# A nanobody against a helical face of bacterioferretin

The surface covered by the nanobody lay mostly on helices of bacterioferretin, a Dps family protein from Rhodoferax antarcticus. It presented aromatic side chains beside a cluster of acidic ones, with a tryptophan-bearing loop at its edge.

Target sequence: MTSRSAHIQFTTAIERVPTIPGMSHWPMDGSASQHEVLGTLNDAMANAIVCLLRYRSHHFLARSARSYAAAWDFLDHSNNQQGHADLIAEQIVLLGGQPDFTPDKLLQQCRAEHTNDPTVTDMLSENLIAAHLLVDDYRQFIVFLRDAYPTTRRMLESILEVEQAHVVELAQLLQVESACAWPLRRGHESH

Starting nanobody: QVQLQESGGGLVQAGGSLRLSCAASGTSSGPYKDGWYRQAPGKQREWVAGISSGGVLMYADFVKGRFTISRDNAKNTVFLQMNSLKPEDTAVYYCNRRYIAGGGLYGPWGKGTQVTVSS

In silico complex, binder last:
Amino acid sequence: MTSRSAHIQFTTAIERVPTIPGMSHWPMDGSASQHEVLGTLNDAMANAIVCLLRYRSHHFLARSARSYAAAWDFLDHSNNQQGHADLIAEQIVLLGGQPDFTPDKLLQQCRAEHTNDPTVTDMLSENLIAAHLLVDDYRQFIVFLRDAYPTTRRMLESILEVEQAHVVELAQLLQVESACAWPLRRGHESH
Amino acid sequence: QVQLQESGGGLVQAGGSLRLSCAASGTSSGPYKDGWYRQAPGKQREWVAGISSGGVLMYADFVKGRFTISRDNAKNTVFLQMNSLKPEDTAVYYCNRRYIAGGGLYGPWGKGTQVTVSS
Repeated sequence: MTSRSAHIQFTTAIERVPTIPGMSHWPMDGSASQHEVLGTLNDAMANAIVCLLRYRSHHFLARSARSYAAAWDFLDHSNNQQGHADLIAEQIVLLGGQPDFTPDKLLQQCRAEHTNDPTVTDMLSENLIAAHLLVDDYRQFIVFLRDAYPTTRRMLESILEVEQAHVVELAQLLQVESACAWPLRRGHESH
Repeated sequence: QVQLQESGGGLVQAGGSLRLSCAASGTSSGPYKDGWYRQAPGKQREWVAGISSGGVLMYADFVKGRFTISRDNAKNTVFLQMNSLKPEDTAVYYCNRRYIAGGGLYGPWGKGTQVTVSS
């Protein structure tokens, strides 16, 4: 494979990897242990922080390119990822675990490849792919929790709703950026 | 659908001030982001400032410190207070709403309001 990370590309395309890796090992009968739930929550929390950093970086790059509508959405999405990480951390503590914010954990969620000098269209495309994959991962996590962890499930459902909104916003901006007749930076860059 | 009407433009000398209004009518569902944009003759329409339904603000760097965006929820109106105006601020100013949830693009553009800053 190529350097296409499934959901996490710190400024670039990267090899595909599930956003929440622990879920790939859950039994299909829904009998996940509390240890497995805590591990998956920590993976999701670390992923949220990595997404936060990617959105923050893209915010400043888009401002530099005078793509202020995109810059605004990236900042808003970055702030939402911080809130998601905090919600997940609270659930980890409530379940008797410890939130793992160590740099080693964050690096495990990162994919290696960076694209130098991404265009705003590149940033939108990268984030849209990541947002779609993240929506799928949260849906799977919710399914695997079933009725066993109702408070955790409700928390994840609130995050899923926000991630679905991120998909819509990113798709809207990508359409406008591709069409180039809109008030964003003039001169469309076709792909 | 929400309809947006711009007003408050005019002719002003450099250094002067204007306050633009964007009155929304109709019903809004879900989160949205309202934005002010401007377009000078022969140039692309560019984003100026924005305010979300949750009250989060952002400004283009070229207007920061001179313009202030705000909302009056009772009047369902967004304002753009423009101070220290410069001749390069001369443009038609538009407001537009983006819906954050749901599958729509930006709403239709209105006629805008002309701002002319004389030297």

All structures and changes in binding described here came from computation, and none from experiment. Each round made one edit to the parent, the best design up to that point. Residues were numbered sequentially along each chain, without an antibody numbering scheme.

## CDR1 and CDR3

The first round made Pro31Leu in the binder's CDR1, where the proline had no lasting contact with the target. Predicted binding was reduced, and the edit was dropped. The variant could not be placed reliably on the target, so contacts offered no explanation, although proline's rigid ring may have helped to shape the loop.

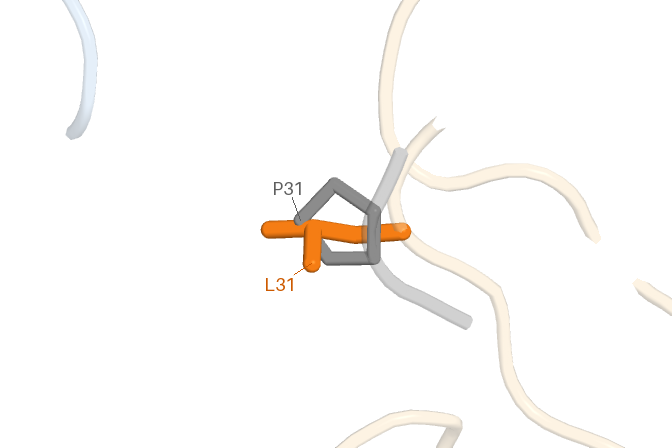
Pro31Leu, with no target residue near enough to draw; close-ups show the old side chain in gray, the new one in orange and target residues in blue. Each close-up shows one of several predicted models, with close polar atoms joined by dashes; the text follows the consensus of the predictions, so the two can differ.

Lys33Arg changed a CDR1 lysine that lay against the target's Trp72 and formed salt bridges with its Asp73, Asp76 and Glu169. Predicted binding was greatly reduced, and the lysine stayed. No dependable complex emerged even though the charge was conserved, suggesting that the acidic cluster accommodated a compact ammonium group better than a broad, flat guanidinium.

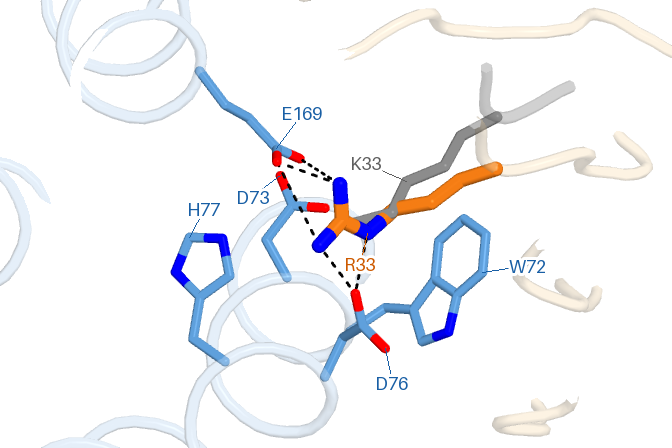
Lys33Arg beside the target's Trp72, Asp73, Asp76, His77 and Glu169.

In CDR3, Gly102Ala added a methyl group to a residue that only grazed the target's Val168 and Gln172. Predicted binding was essentially unchanged, and the parent was kept. The alanine found no stable partner, so its methyl probably added little to the interface.

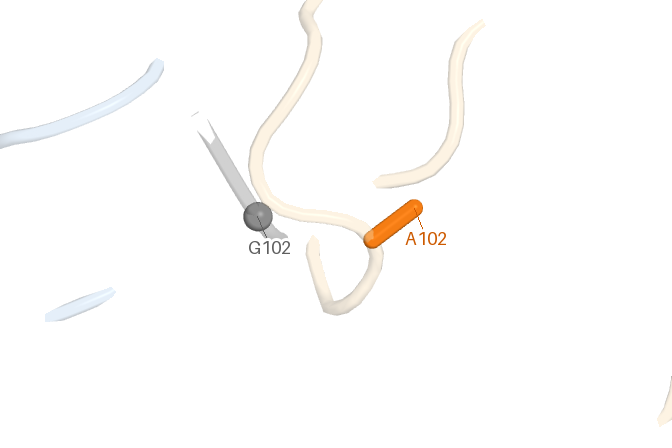
Gly102Ala, with no target residue close enough to be drawn.

## CDR2 and the helix bearing Trp72

Val56Thr exchanged a methyl for a hydroxyl on a CDR2 valine that brushed the target's Trp72. Predicted binding was greatly improved, and the variant became the parent. In a shifted pose, Thr56 rested against the target's Leu75 and Asp76 and hydrogen-bonded to Asp76 and Asn79. The binder's Ser52 also gained a hydrogen bond to Asp76, while its Ile100 left the target's Glu169. The hydroxyl probably let CDR2 engage this polar stretch of helix without added bulk.

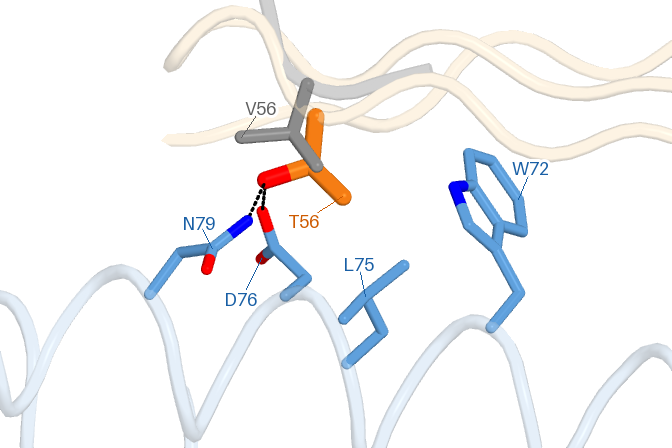
Val56Thr with the target's Trp72, Leu75, Asp76 and Asn79, the old binder laid onto the new pose.

Next came Met58Tyr, at a CDR2 methionine nestled among the target's His59, Arg63, Tyr68, Ala71 and Trp72. The edit sharply reduced predicted binding and was discarded. The variant's position on the target was uncertain. A flexible methionine could presumably follow the contours of this site in a way that a rigid phenol ring could not.

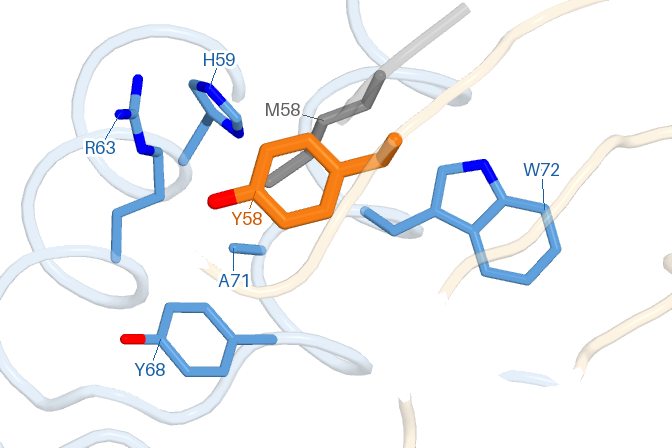
Met58Tyr among the target's His59, Arg63, Tyr68, Ala71 and Trp72.

Gly50Glu introduced an acidic side chain where a CDR2 glycine had lightly touched the target's Trp72. Predicted binding was much reduced, leaving the parent in place. No convincing arrangement of the two proteins was found. Crowding of the tryptophan was a likely cause, perhaps compounded by repulsion from the target's Asp73.

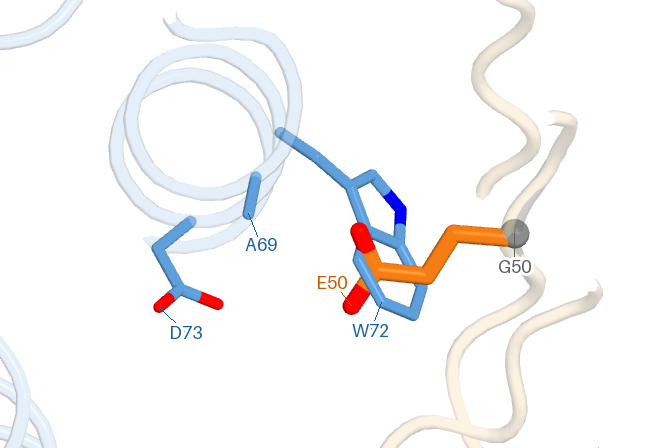
Gly50Glu laid onto the earlier design's pose, with the target's Ala69, Trp72 and Asp73.

Leu57Ile moved the branch point of a CDR2 side chain in marginal contact with the target's Leu75. Predicted binding improved, and Ile57 was carried forward with Thr56. The pose shifted, but isoleucine met Leu75 just as faintly, so the contacts did not explain the gain. Branching nearer the backbone may have steadied the local conformation.

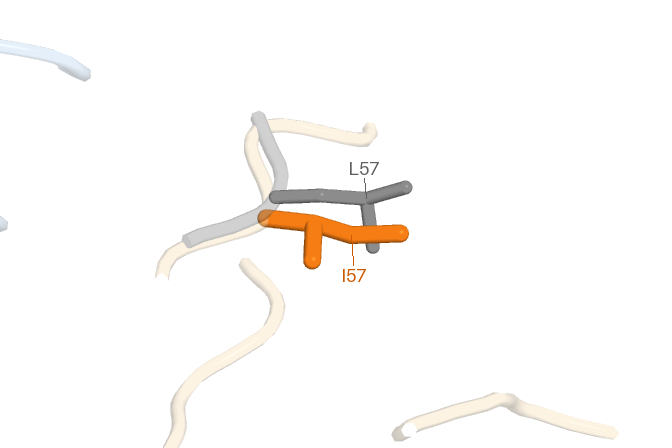
Leu57Ile, with no target residue within drawing distance.

## The base of CDR3 and the acidic cluster

Gly107Asp altered a CDR3 glycine that made no persistent contact with the target. With predicted binding reduced, the edit was set aside. Aspartate made no lasting contact either, but the pose moved, and the target's Glu169 lost contact with the binder's Leu105 while regaining Ile100. The effect was probably indirect, through lost backbone freedom or added negative charge facing an acidic surface.

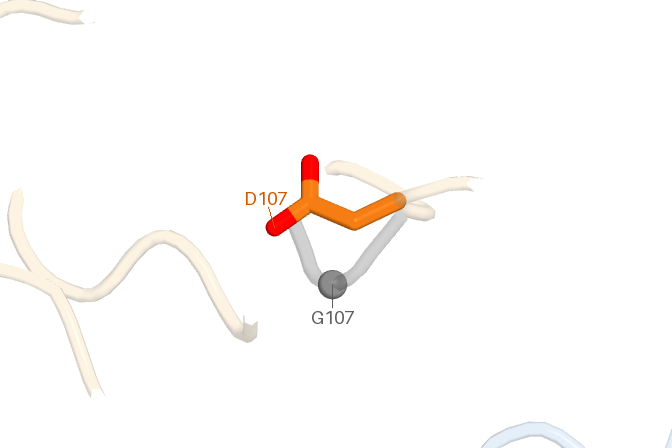
Gly107Asp, with no target residue near enough to appear.

Ser52Asn replaced the CDR2 serine that hydrogen-bonded to the target's Asp76. This round improved predicted binding, and Asn52 joined Thr56 and Ile57 in the parent. Asparagine kept the bond to Asp76 and also leaned on Trp72. As the pose adjusted, framework Gln44 reached the target's Ala181, and framework Arg45 met its Trp182 through packing and a backbone hydrogen bond. The binder's Thr56 gave up its contact with Leu75, its hydrogen bond to Asp76 and a backbone hydrogen bond to Trp72. The new contacts apparently outweighed these losses.

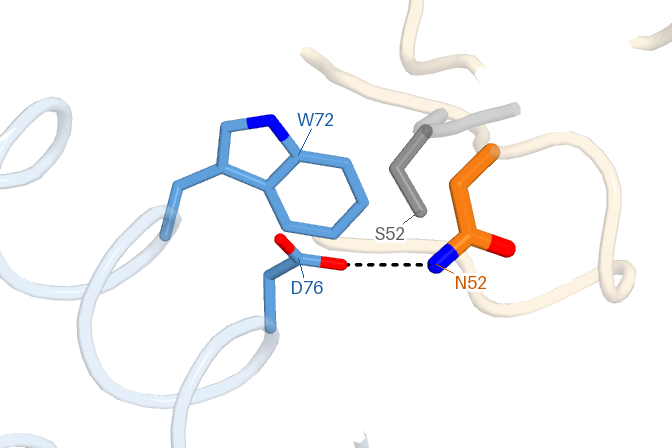
Ser52Asn next to the target's Trp72 and Asp76.

Lys33Tyr returned to the CDR1 lysine, which now lay against the target's Trp72 and Asp76 and still paired with Asp73, Asp76 and Glu169. The result was a large reduction in predicted binding, and the lysine was retained. The variant had no well-defined binding mode. A neutral ring could not form the salt bridges, and together with the arginine result this suggested that both charge and shape mattered here.

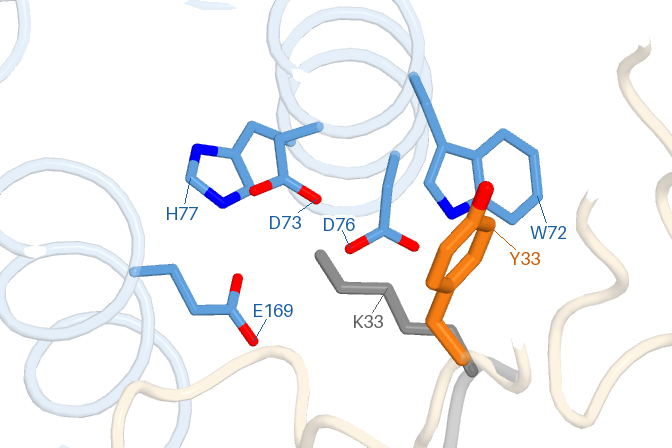
Lys33Tyr laid onto the earlier design's pose, with the target's Trp72, Asp73, Asp76, His77 and Glu169.

## CDR3 along the helix bearing Gln172

Leu105Pro replaced a CDR3 leucine that sat against the target's Val168. Predicted binding was reduced, and the parent stood. Proline touched the target's Gln172 instead, but the binder's Gly104 and Tyr106 lost their backbone hydrogen bonds to that glutamine, and its Gln44 parted from Ala181. The ring probably constrained the loop in a shape less suited to those bonds.

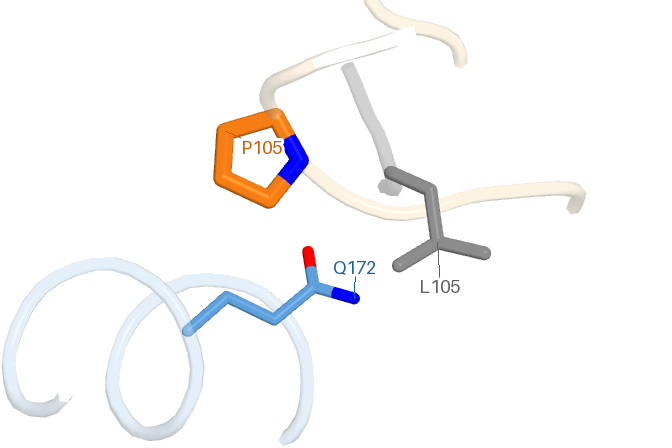
Leu105Pro with the target's Gln172, the old binder laid onto the new pose.

Ile100Val shortened a CDR3 side chain that by then rested on the target's Glu161 and Val162. It left predicted binding about the same and was not adopted. Valine kept both contacts, although the binder's Arg45 lost its backbone hydrogen bond to Trp182. Isoleucine's extra carbon seemed to contribute little.

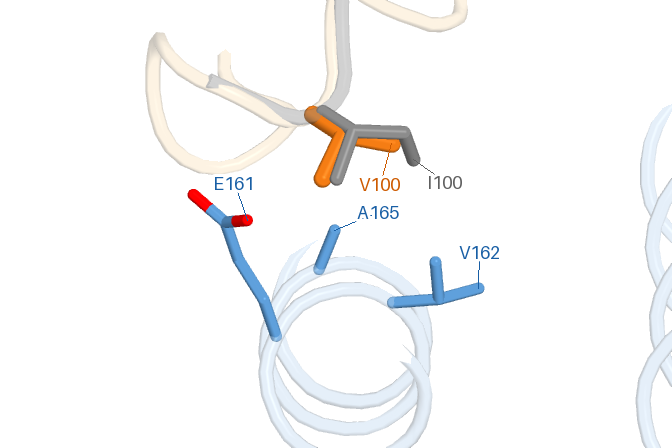
Ile100Val near the target's Glu161, Val162 and Ala165.

## Around the target's Trp72 and Trp182

Gly50Asn put a neutral amide in place of the CDR2 glycine that skimmed the target's Trp72. Predicted binding was strongly reduced, so the glycine remained. As with glutamate, no reliable complex was obtained. Since charged and neutral side chains fared alike, lack of room was the simplest inference, though a backbone shape requiring glycine was also possible.

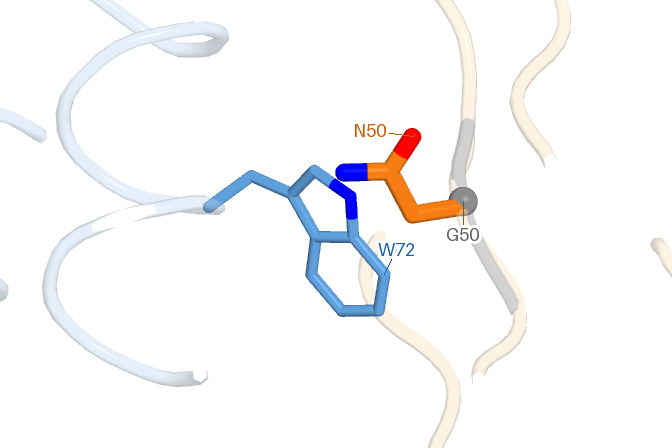
Gly50Asn laid onto the earlier design's pose, with the target's Trp72.

Tyr106Trp enlarged a CDR3 residue that contacted the target's Gln172 and Trp182 and made a backbone hydrogen bond to Gln172. Predicted binding was effectively unchanged, and the tyrosine was kept. Tryptophan preserved these interactions and extended to the target's Leu173 and Pro183, while the binder's Gln44 lost Ala181. The gains and the loss may have cancelled.

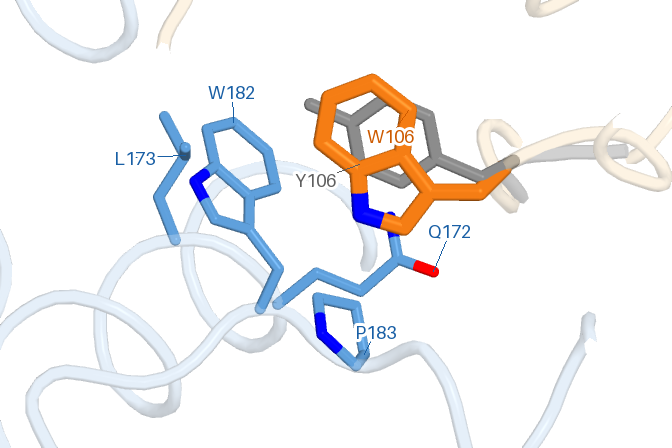
Tyr106Trp with the target's Gln172, Leu173, Trp182 and Pro183.

Thr56Ile removed the hydroxyl from a CDR2 residue that in this parent lay against the target's Trp72. There was no appreciable change in predicted binding, and the threonine stayed. Isoleucine made only glancing contact with Trp72, Leu75 and Asn79. The binder's Asn52 lost its hydrogen bond to Asp76, and its Gln44 lost Ala181. Threonine's own hydrogen bonds were already absent in this parent, which may explain why a hydroxyl that had seemed so useful earlier was now dispensable.

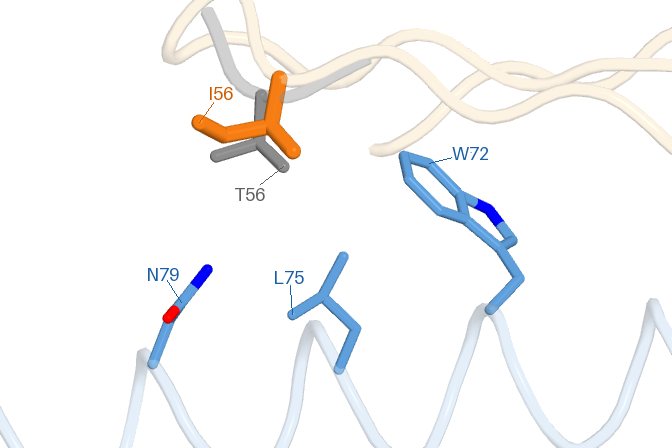
Thr56Ile beside the target's Trp72, Leu75 and Asn79.

## The interface as a whole

The best design carried Ser52Asn/Val56Thr/Leu57Ile, all in CDR2. Its predicted binding was greatly improved over the start, and its interface was modelled with confidence.

Final nanobody: QVQLQESGGGLVQAGGSLRLSCAASGTSSGPYKDGWYRQAPGKQREWVAGINSGGTIMYADFVKGRFTISRDNAKNTVFLQMNSLKPEDTAVYYCNRRYIAGGGLYGPWGKGTQVTVSS

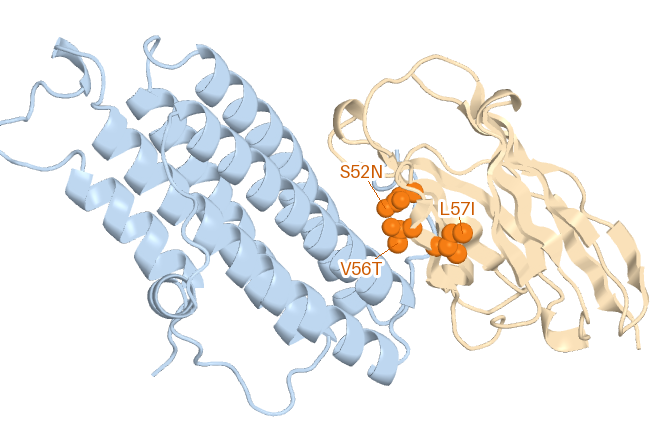
The whole final complex, with the target pale blue, the binder pale orange and the side chains changed by Ser52Asn/Val56Thr/Leu57Ile as orange spheres.

The predictions favored a binder that enclosed the target's Tyr68 and Trp72 and answered the charges beside them. On the binder, this meant a flexible Met58, no side chain at position 50, and a lysine at 33 reaching into the acidic cluster. The binder's Trp47 and Phe62 also lined the aromatic patch, while its Asp61 and Arg98 paired with the target's Arg63 and Asp73, respectively, although none of these was edited.

Gains came from modest changes in CDR2: an amide at 52 that reached both Trp72 and Asp76, isoleucine at 57, and threonine at 56, where isoleucine served about as well in the later parent. In CDR3, the predictions favored a backbone able to hydrogen-bond to the target's Gln172, and they tolerated valine at 100, alanine at 102 and tryptophan at 106. They weighed against leucine at 31, proline at 105 and aspartate at 107, and most heavily against bulkier replacements at binder positions 33, 50 and 58, around the target's Trp72.